# Side-chain swaps in a minibinder against L-2-amino-thiazoline-4-carboxylic acid hydrolase

The target is L-2-amino-thiazoline-4-carboxylic acid hydrolase from Prolixibacteraceae.

Target sequence: MKQNQIEKLGRRQFLSKSFIVGTSCCLGCNAIFPNIGLANESQQTISFHDRISKNTGMTYDQVFAFAYRDAILPQLIELSNELGRDKLIGMLKKATDKVCSQPDYESRLSSTMPKEFWSNVLDIQVLENTASTRIYKITNCLWAKVFREAKAEDIGYALVCYGDYAIAKTNNKTLERDKTLMQGNDCCMLKWTKSG

Starting binder: MKKKSSPFREAFERFRKTFRIFMRIAKKYLGDDDAEIIMEAFEDYLEVLENIAENPENIDVEDILVLLEFAEFYVIFFNLVFLANGGS

Structure prediction before any mutation:
């Protein structure tokens, strides 16, 4: 029992060490995309898309949706049915707080994910970039597309968007965000301010 | 006493089938030995999640962390191993 559980914990730590939930992706910008703020995204998505299509016969949107729609999201929906929707959402936020409070969370995420991932998942515009303030506008987000199509935007917010607040707290930053694509608005508007 | 099939278990079975397809494609980048280790870890996580789901009223934040680690695993392998192929 204890040795068997230790083996399972070792495998669990391996998977946890390898990846941090995409909850920081709507953040993403002070630590994950330090240089994205100077211009709109390049056309790198065309080259990445062509490689994906050549290897799989699928578009990147289809590949991304496959990971969430066919793998993770059905589990979360059934848990919400068994636990109650509000209870699941509360537990997701608490789990996100635990993950995002780890030291070097943003550094690990940016070093683990390829640059092409972010530019395929998010369309980000930088509206302001000063020493103390960053303002980002996100006009497309694959997480929002997948979760809203599944009528699970409340779960998607708790899993993905909420992480931005958790990371802000851990890094002594303030996040003001009135709009999100996940909630049905036409963009996400994020204002990051360094706490003093 | 005995649960034959529930929506939760059916979702797990779809998940298991989907992951096997994903791993078959990703195996090109992992090699056979590493792919087997990852598949075994995946099945261990599914077993833990299935046991957790047997008593859903007892699910806590640690159980949710297992699911989030699972989701992270998928996104990493889906994007790093499967999609970031540099060769043509």
């Amino acid at each position: 029992m204890k040795q068997n559980q230790i083996e399972k914990l070792g495998r669990r730590q391996f998977l946890s060490k390898s990846f941090i939930v995409g909850t920081s992706c709507c953040l993403g910008c002070n630590a994950i995309f330090p240089n994205i703020g100077l211009a709109n995204e390049s056309q790198q998505t065309i080259s990445f898309h062509d490689r994906i299509s050549k290897n799989t016969g699928m578009t990147y949107d289809q590949v991304f949706a496959f990971a969430y729609r066919d793998a993770i999201l059905p589990q979360l929906i059934e848990l919400s049915n068994e636990l109650g929707r509000d209870k699941l959402i509360g537990m997701l936020k608490k789990a996100t707080d635990k993950v995002c409070s780890q030291p070097d969370y943003e550094s690990r995420l940016s070093s683990t994910m390829p640059k092409e991932f972010w530019s395929n998942v998010l369309d980000i515009q930088v509206l302001e970039n000063t020493a103390s303030t960053r303002i980002y506008k996100i006009t497309n987000c694959l997480w929002a597309k997948v979760f809203r199509e599944a009528k699970a935007e409340d779960i998607g917010y708790a899993l993905v968007c909420y992480g931005d607040y958790a990371i802000a707290k851990t890094n002594n930053k303030t996040l003001e965000r009135d709009k999100t694509l996940m909630q049905g608005n036409d963009c996400c508007m994020l204002k990051w301010t360094k706490s003093g | 006493m005995k649960k034959k099939s529930s929506p939760f278990r059916e979702a797990f079975e779809r998940f298991r089938k989907t992951f096997r397809i994903f791993m078959r494609i990703a195996k090109k980048y992992l090699g056979d030995d590493d792919a087997e280790i990852i598949m075994e870890a995946f099945e261990d996580y599914l077993e833990v999640l299935e046991n957790i789901a047997e008593n859903p009223e007892n699910i806590d934040v640690e159980d949710i962390l297992v699911l989030l680690e699972f989701a992270e695993f998928y996104v990493i392998f889906f994007n790093l191993v499967f999609l970031a192929n540099g060769g043509s």

All structures and binding effects are computed, not measured.

## Helix 3 and its flanking contacts

The status of F8Y, V61K and F78N is a steep drop in predicted affinity from the starting design, which remains the parent. Originally, Phe8 in binder helix 1 rests on target Glu78 and Leu79. In helix 3, Val61 meets target Lys94 and Ala95, and Phe78 covers target Val63, Phe66 and Ala67. The variant cannot be placed reliably, so added polarity at these packing sites is only a possible cause.

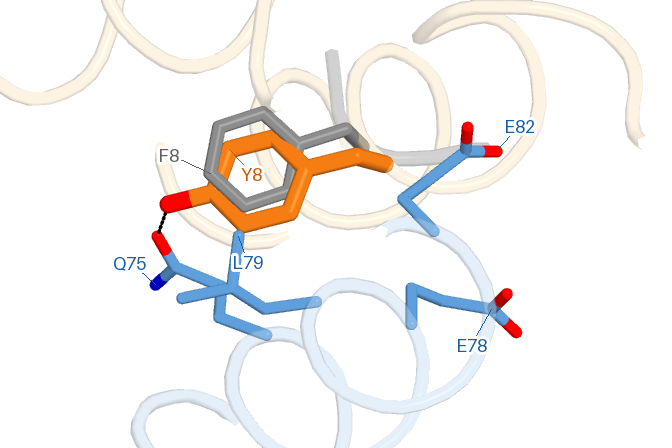
F8Y near target Glu78 and Leu79, with the old side chain gray, the new one orange and target residues blue. Only one of the repeated predictions is pictured each time, with dashes for its possible hydrogen bonds; the text counts only contacts that most of the models share.

Carrying Y45F, D60T and E72N, the binder is predicted to bind much like the parent, which is kept. Phe45 in helix 2 gains packing on target Ile72, while loop position 60 still only grazes target Met91. Asn72 gives up glutamate's hydrogen bonds to the backbone of target Ile20 and Val21 and lies against Phe19 and Ile20. New salt bridges elsewhere may offset that loss.

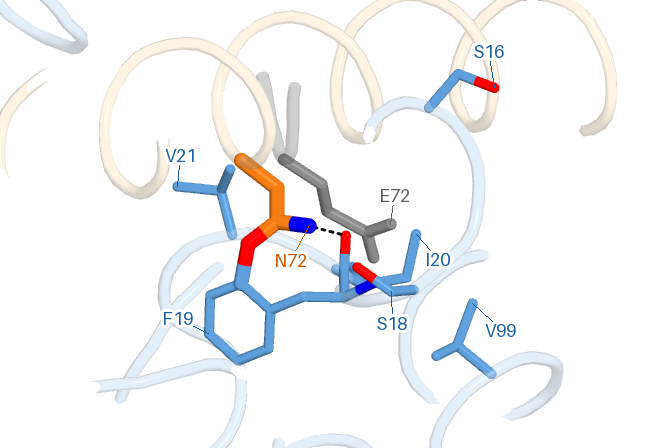
E72N beside target Phe19, Ile20 and Val21.

I59V, I76F and N85E leave predicted binding about level, and the parent stays. The shorter Val59 in the loop keeps target Leu83 and Met91 but loses Leu79. In helix 3, Phe76 adds target Met113 to its contacts with Phe19 and Thr112, and position 85 goes from marginal contact to none that persists. Small gains and losses may cancel.

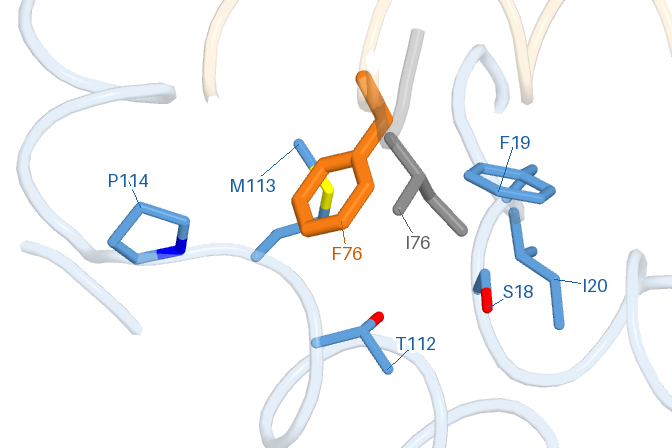
I76F among target Phe19, Thr112 and Met113.

For this binder, A71G and F82A greatly help predicted binding, and the variant becomes the parent. Both shrink helix 3 side chains. Gly71 only brushes target Ile72, on which alanine packed. Ala82 leaves the old contact with target Thr56 for Phe48 and Ile52, with a backbone hydrogen bond to Arg51. The pose shifts, and helix 1 gains contacts with target Ala71, Pro74 and Gln75. Less bulk may let the binder seat better, though neither swap is tested alone.

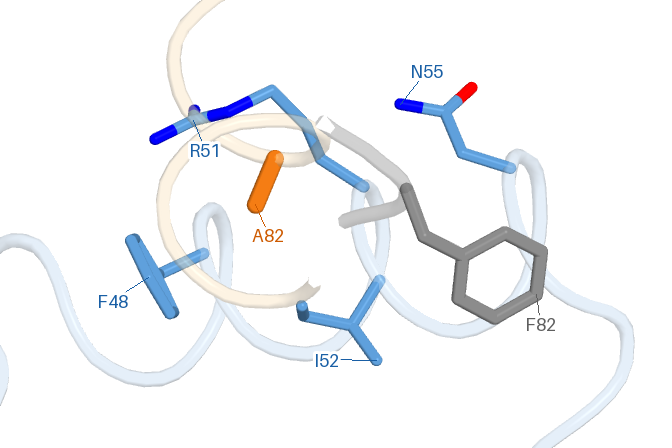
F82A near target Phe48, Arg51 and Ile52, with the old binder laid onto the new pose.

## The helix 1 edge and the loop

With T18I and E72L in place, predicted binding is much weaker than for the parent. Ile18 in helix 1 keeps target Phe66 but loses threonine's contacts with Asp70 and Ala71. In this parent, binder Glu72 hydrogen-bonds to target Thr23 and Ser24. Leucine's side chain cannot do so and lies against target Phe19 and Tyr68 instead. Both swaps remove polar groups from partly polar surroundings, which may be the cost.

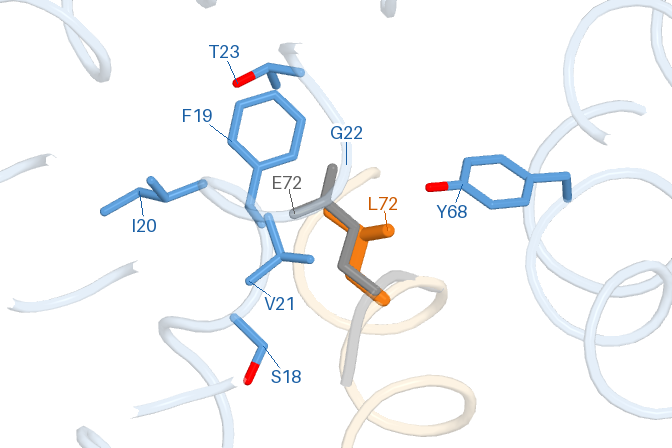
E72L near target Phe19, Thr23 and Tyr68.

According to the prediction, R14W and P56V make the binder far worse than the parent at holding the target. Trp14 in helix 1 trades arginine's contact with target Pro74 for Asp70, whose charge it cannot complement. Val56 keeps target Glu82 and adds Leu83, but lacks the proline ring that may shape the loop. Binder Thr18 also loses target Asp70 and Ala71, suggesting that helix 1 is unsettled.

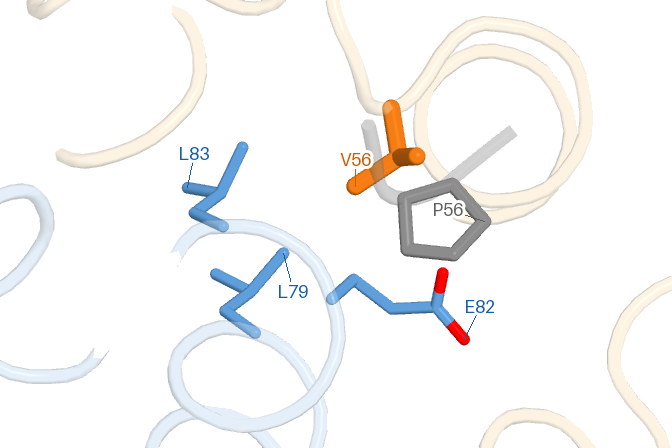
P56V beside target Leu79, Glu82 and Leu83.

## Along the face of helix 3

The status of I37E, I76F and N79H is a large fall in predicted affinity relative to the parent. Glu37 in helix 2 just reaches target Arg11, where isoleucine had no lasting contact. His79 preserves asparagine's packing and its hydrogen bond to target Tyr60. Phe76 keeps target Met113 but loses Phe19 and Thr112, and helix 1 contacts thin out. The ring may fit this pose poorly, although an earlier variant tolerated it.

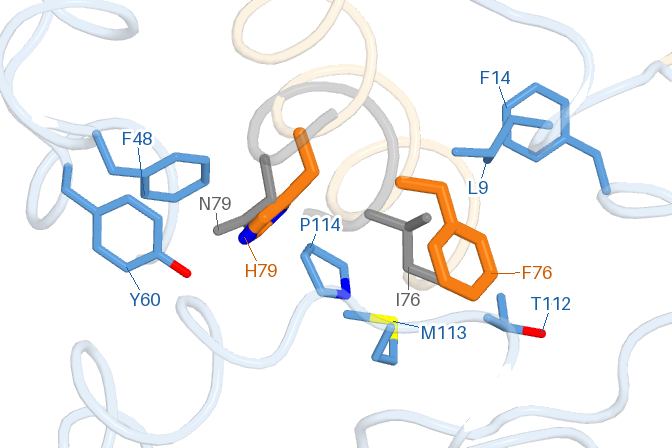
N79H and I76F near target Phe48, Tyr60, Thr112 and Met113.

Carrying Y45L, L65G and L67F, the binder is expected to bind far worse than the parent. Leu45 loses tyrosine's faint contact with target Ile20. Gly65 all but abandons leucine's packing on target Ala95 and Val99, and glycine may also weaken the helix. The bulkier Phe67 keeps target Gln75 and Leu76 but exchanges Ile72 for Leu79, and the pose shifts.

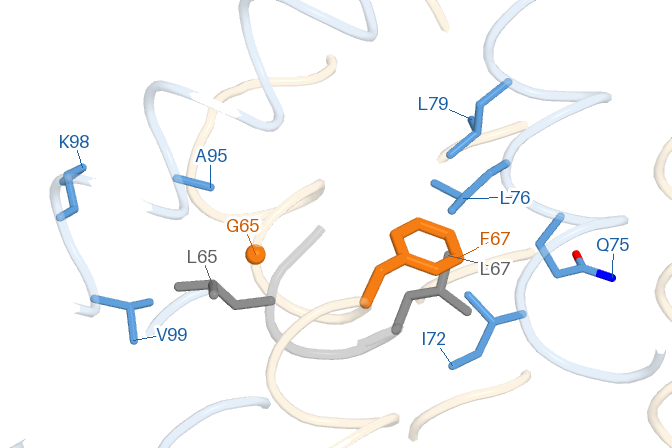
L67F and L65G near target Ile72, Leu76, Leu79, Ala95 and Val99.

L68E, F73V and N85W sharply reduce predicted binding compared with the parent. Glu68 loses leucine's contact with target Leu92 and sets a charge against Leu159 with no evident partner, a likely penalty. The smaller Val73 keeps target Ile20 but loses Phe19. Trp85, in place of an asparagine that skimmed target Arg51, reaches Thr56, apparently too little to compensate.

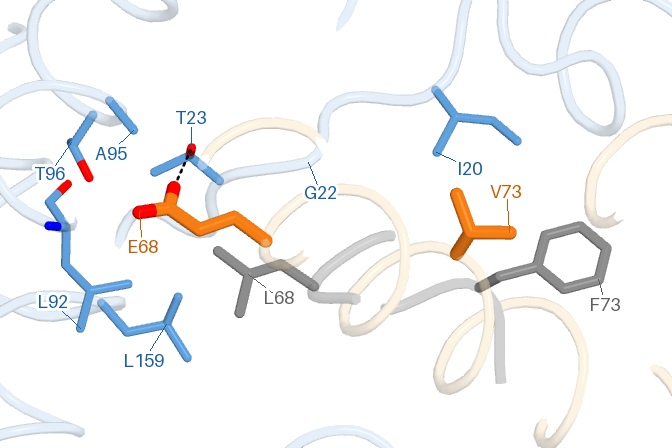
L68E and F73V near target Ile20, Leu92 and Leu159.

For this binder, E72N, F73L and L83R hinder predicted binding, so the parent stands. Asn72 forfeits the hydrogen bonds to target Thr23 and Ser24 and sits on Phe19, Ile20 and Val21. Leu73 retains target Phe19 but not Ile20. Arg83 keeps target Pro114 but loses Phe48, a nonpolar partner that probably suits leucine better. E72N was part of a neutral variant before, so it may not be the main cause.

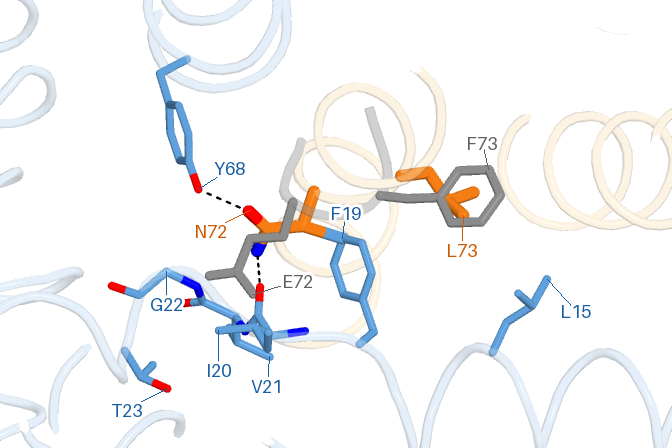
E72N and F73L beside target Phe19, Ile20, Val21 and Thr23.

With F73W and N79Y in place, modelled binding is far weaker than the parent's. Trp73 keeps target Phe19 but moves from Ile20 to Phe14 and Leu15. Tyr79 holds only target Pro114, losing Phe48, Phe117 and the hydrogen bond to Tyr60. Tyrosine may be too long for a site that accommodates asparagine and histidine.

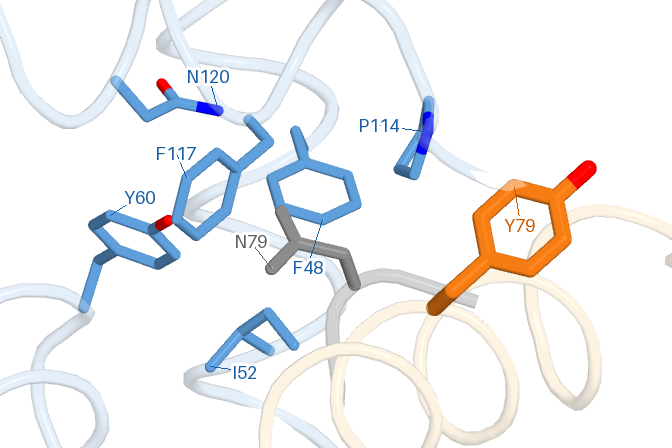
N79Y near target Phe48, Tyr60, Pro114 and Phe117.

According to the prediction, L49W, L65Y and N85K leave the binder with a much poorer hold than the parent. Trp49 in helix 2 firms up a slight contact with target Gln75, but binder Leu67 loses that same residue. Tyr65 keeps target Val99 and exchanges Ala95 for Phe19, while position 85 remains marginal. As glycine at 65 also lost most of the Ala95 contact, leucine's size may suit that surface.

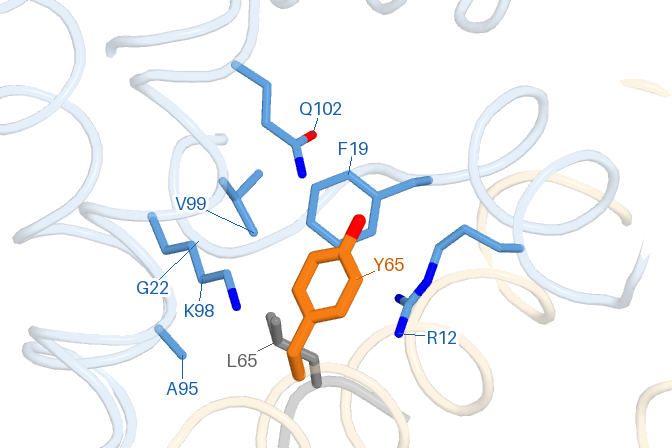
L65Y near target Phe19, Ala95 and Val99.

The status of T18Y and L68Y is predicted affinity far below the parent's. Tyr68 goes beyond leucine's packing on target Leu92 and Leu159: it hydrogen-bonds to Thr96 and the Leu92 backbone and packs on Ala95, Val99 and Leu159. However, Tyr18 keeps only target Phe66, and helix 1 loses Pro74 and Gln75. Disruption along helix 1 may outweigh the new bonds.

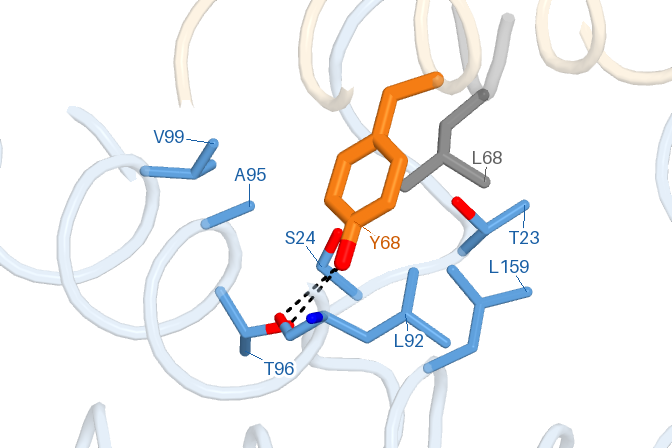
L68Y among target Leu92, Ala95, Thr96, Val99 and Leu159.

## Helix 2 and its neighboring helices

Carrying F12Y, D44K and I64L, the binder is predicted to bind much worse than the parent. Position 12 in helix 1 still only grazes target Gln75, and position 44 in helix 2 has no lasting contact before or after. Leu64 adds target Leu92 to Met91. Helix 1 again loses contacts with target Pro74 and Gln75, but the local changes do not explain why.

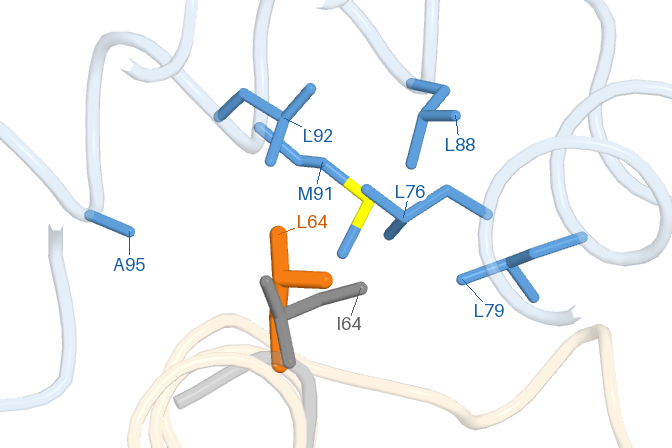
I64L beside target Met91 and Leu92.

I37E, L68R and N79H improve predicted binding over the parent, and all are carried forward. Glu37 forms a salt bridge with target Arg11, which isoleucine could not. Arg68 gives up target Leu92 but keeps Leu159 and hydrogen-bonds to Ser24 and Thr96, consistent with a long nonpolar stem and a polar tip. His79 loses target Pro114 and the Tyr60 hydrogen bond but packs on Phe48, Ile52, Tyr60 and Phe117.

I37E and N79H fared badly on the same parent alongside I76F. The difference therefore lies in adding Arg68, keeping Ile76, or both.

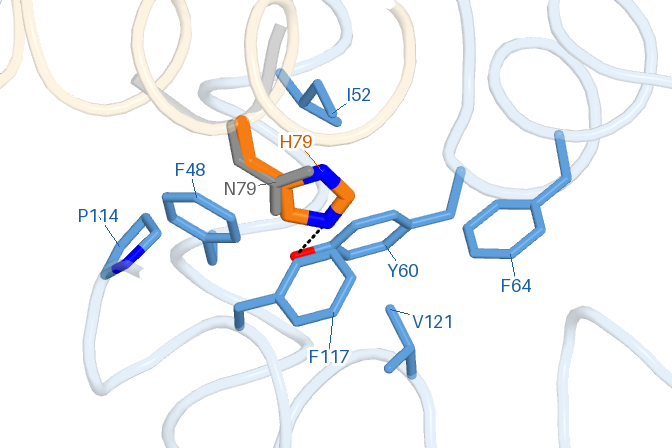
N79H among target Phe48, Ile52, Tyr60 and Phe117.

## The loop and the middle of helix 3

For this binder, P56I and L67F greatly hinder predicted binding relative to the new parent. Ile56 adds target Leu79 to proline's contact with Glu82, and Phe67 again exchanges target Ile72 for Leu79. The pose shifts, and binder Arg14 loses its salt bridge with target Asp70. A looser loop or the larger ring could be displacing the binder.

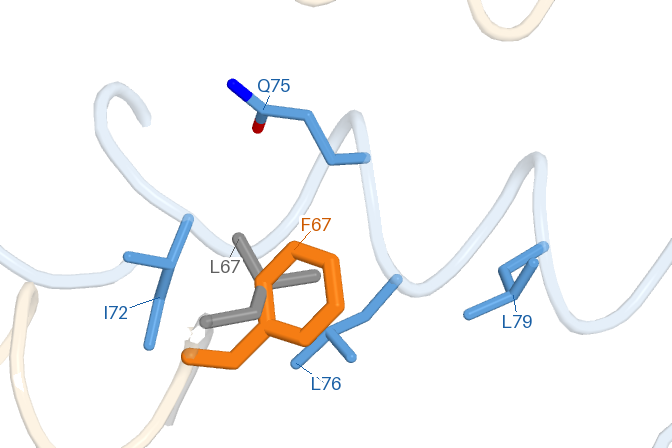
L67F among target Ile72, Gln75, Leu76 and Leu79.

With T18I and V75L in place, computed binding is much weaker than for the parent. Ile18 once more loses target Asp70 and Ala71. Leu75 adds target Ala67 to valine's contacts with Phe64, Tyr68 and Phe117, yet the pose shifts. Extra bulk at either position may prevent close seating.

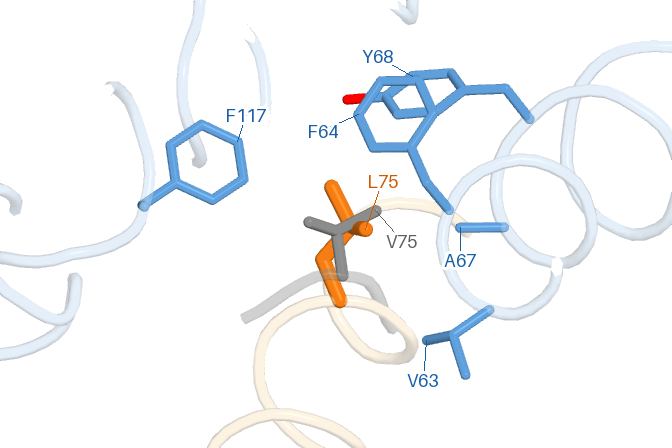
V75L among target Phe64, Ala67, Tyr68 and Phe117.

According to the prediction, F22V, L67F and E72L make the binder worse than the parent at holding the target. Val22 in helix 1 packs on target Phe66, which phenylalanine only brushed. Leu72 replaces glutamate's packing on target Thr23 with glancing contacts. Phe67 loses target Ile72 and the pose shifts, as in every variant containing it, which suggests the ring fits poorly.

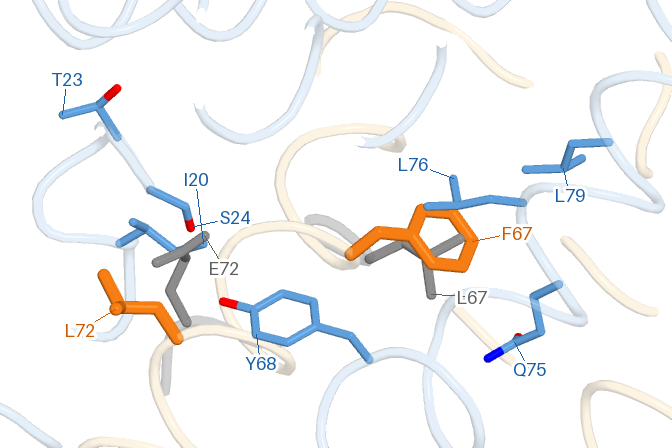
E72L and L67F near target Thr23, Ser24, Leu76 and Leu79.

## What the target asks of a binder

The best design carries I37E, L68R, A71G, N79H and F82A. Its interface is confidently modelled, and its predicted binding is far better than that of the starting design.

Final binder: MKKKSSPFREAFERFRKTFRIFMRIAKKYLGDDDAEEIMEAFEDYLEVLENIAENPENIDVEDILVLREFGEFYVIFFHLVALANGGS

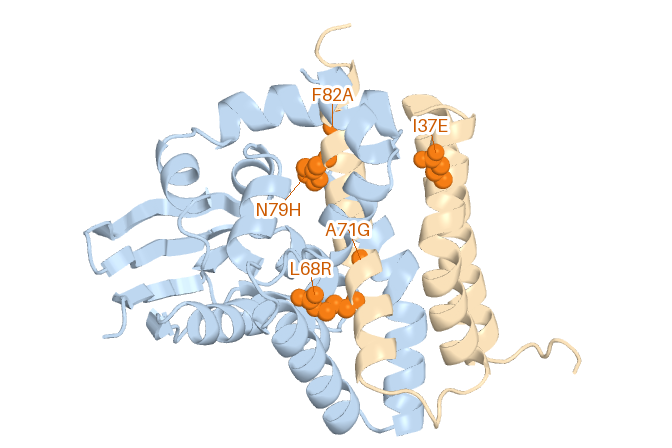
The whole final complex, with the target pale blue, the binder pale orange and side chains that differ from the start as orange spheres.

The predictions favor a closely seated helix 3, with the small binder residues Gly71 and Ala82 as a pair. Much of its grip is nonpolar: binder Leu65 on target Ala95 and Val99, Leu67 on target Ile72 and Leu76, Phe73 on target Phe19, Val75 on target Phe64 and Tyr68, Phe78 on target Val63 and Phe66, and Leu83 on target Phe48. Binder position 79 suits a compact polar side chain, histidine or asparagine, near target Tyr60.

Polar contacts complete the favored interface. Binder Arg68 reaches target Ser24 and Thr96, while binder Glu37, Arg14 and Glu62 pair with target Arg11, Asp70 and Lys98, respectively. The models also favor keeping binder Thr18 against target Phe66, Asp70 and Ala71, Pro56 in the loop, and Glu72 beside target Thr23.

The predictions argue against larger residues at binder position 18, phenylalanine at 67, leucine at 72, tyrosine at 79, and replacing Pro56, Leu65 or Phe73. Because every variant combines swaps, these are tendencies rather than isolated effects. A new local contact often accompanies weaker predicted binding when helix 1 loses its contacts along target Asp70 to Gln75.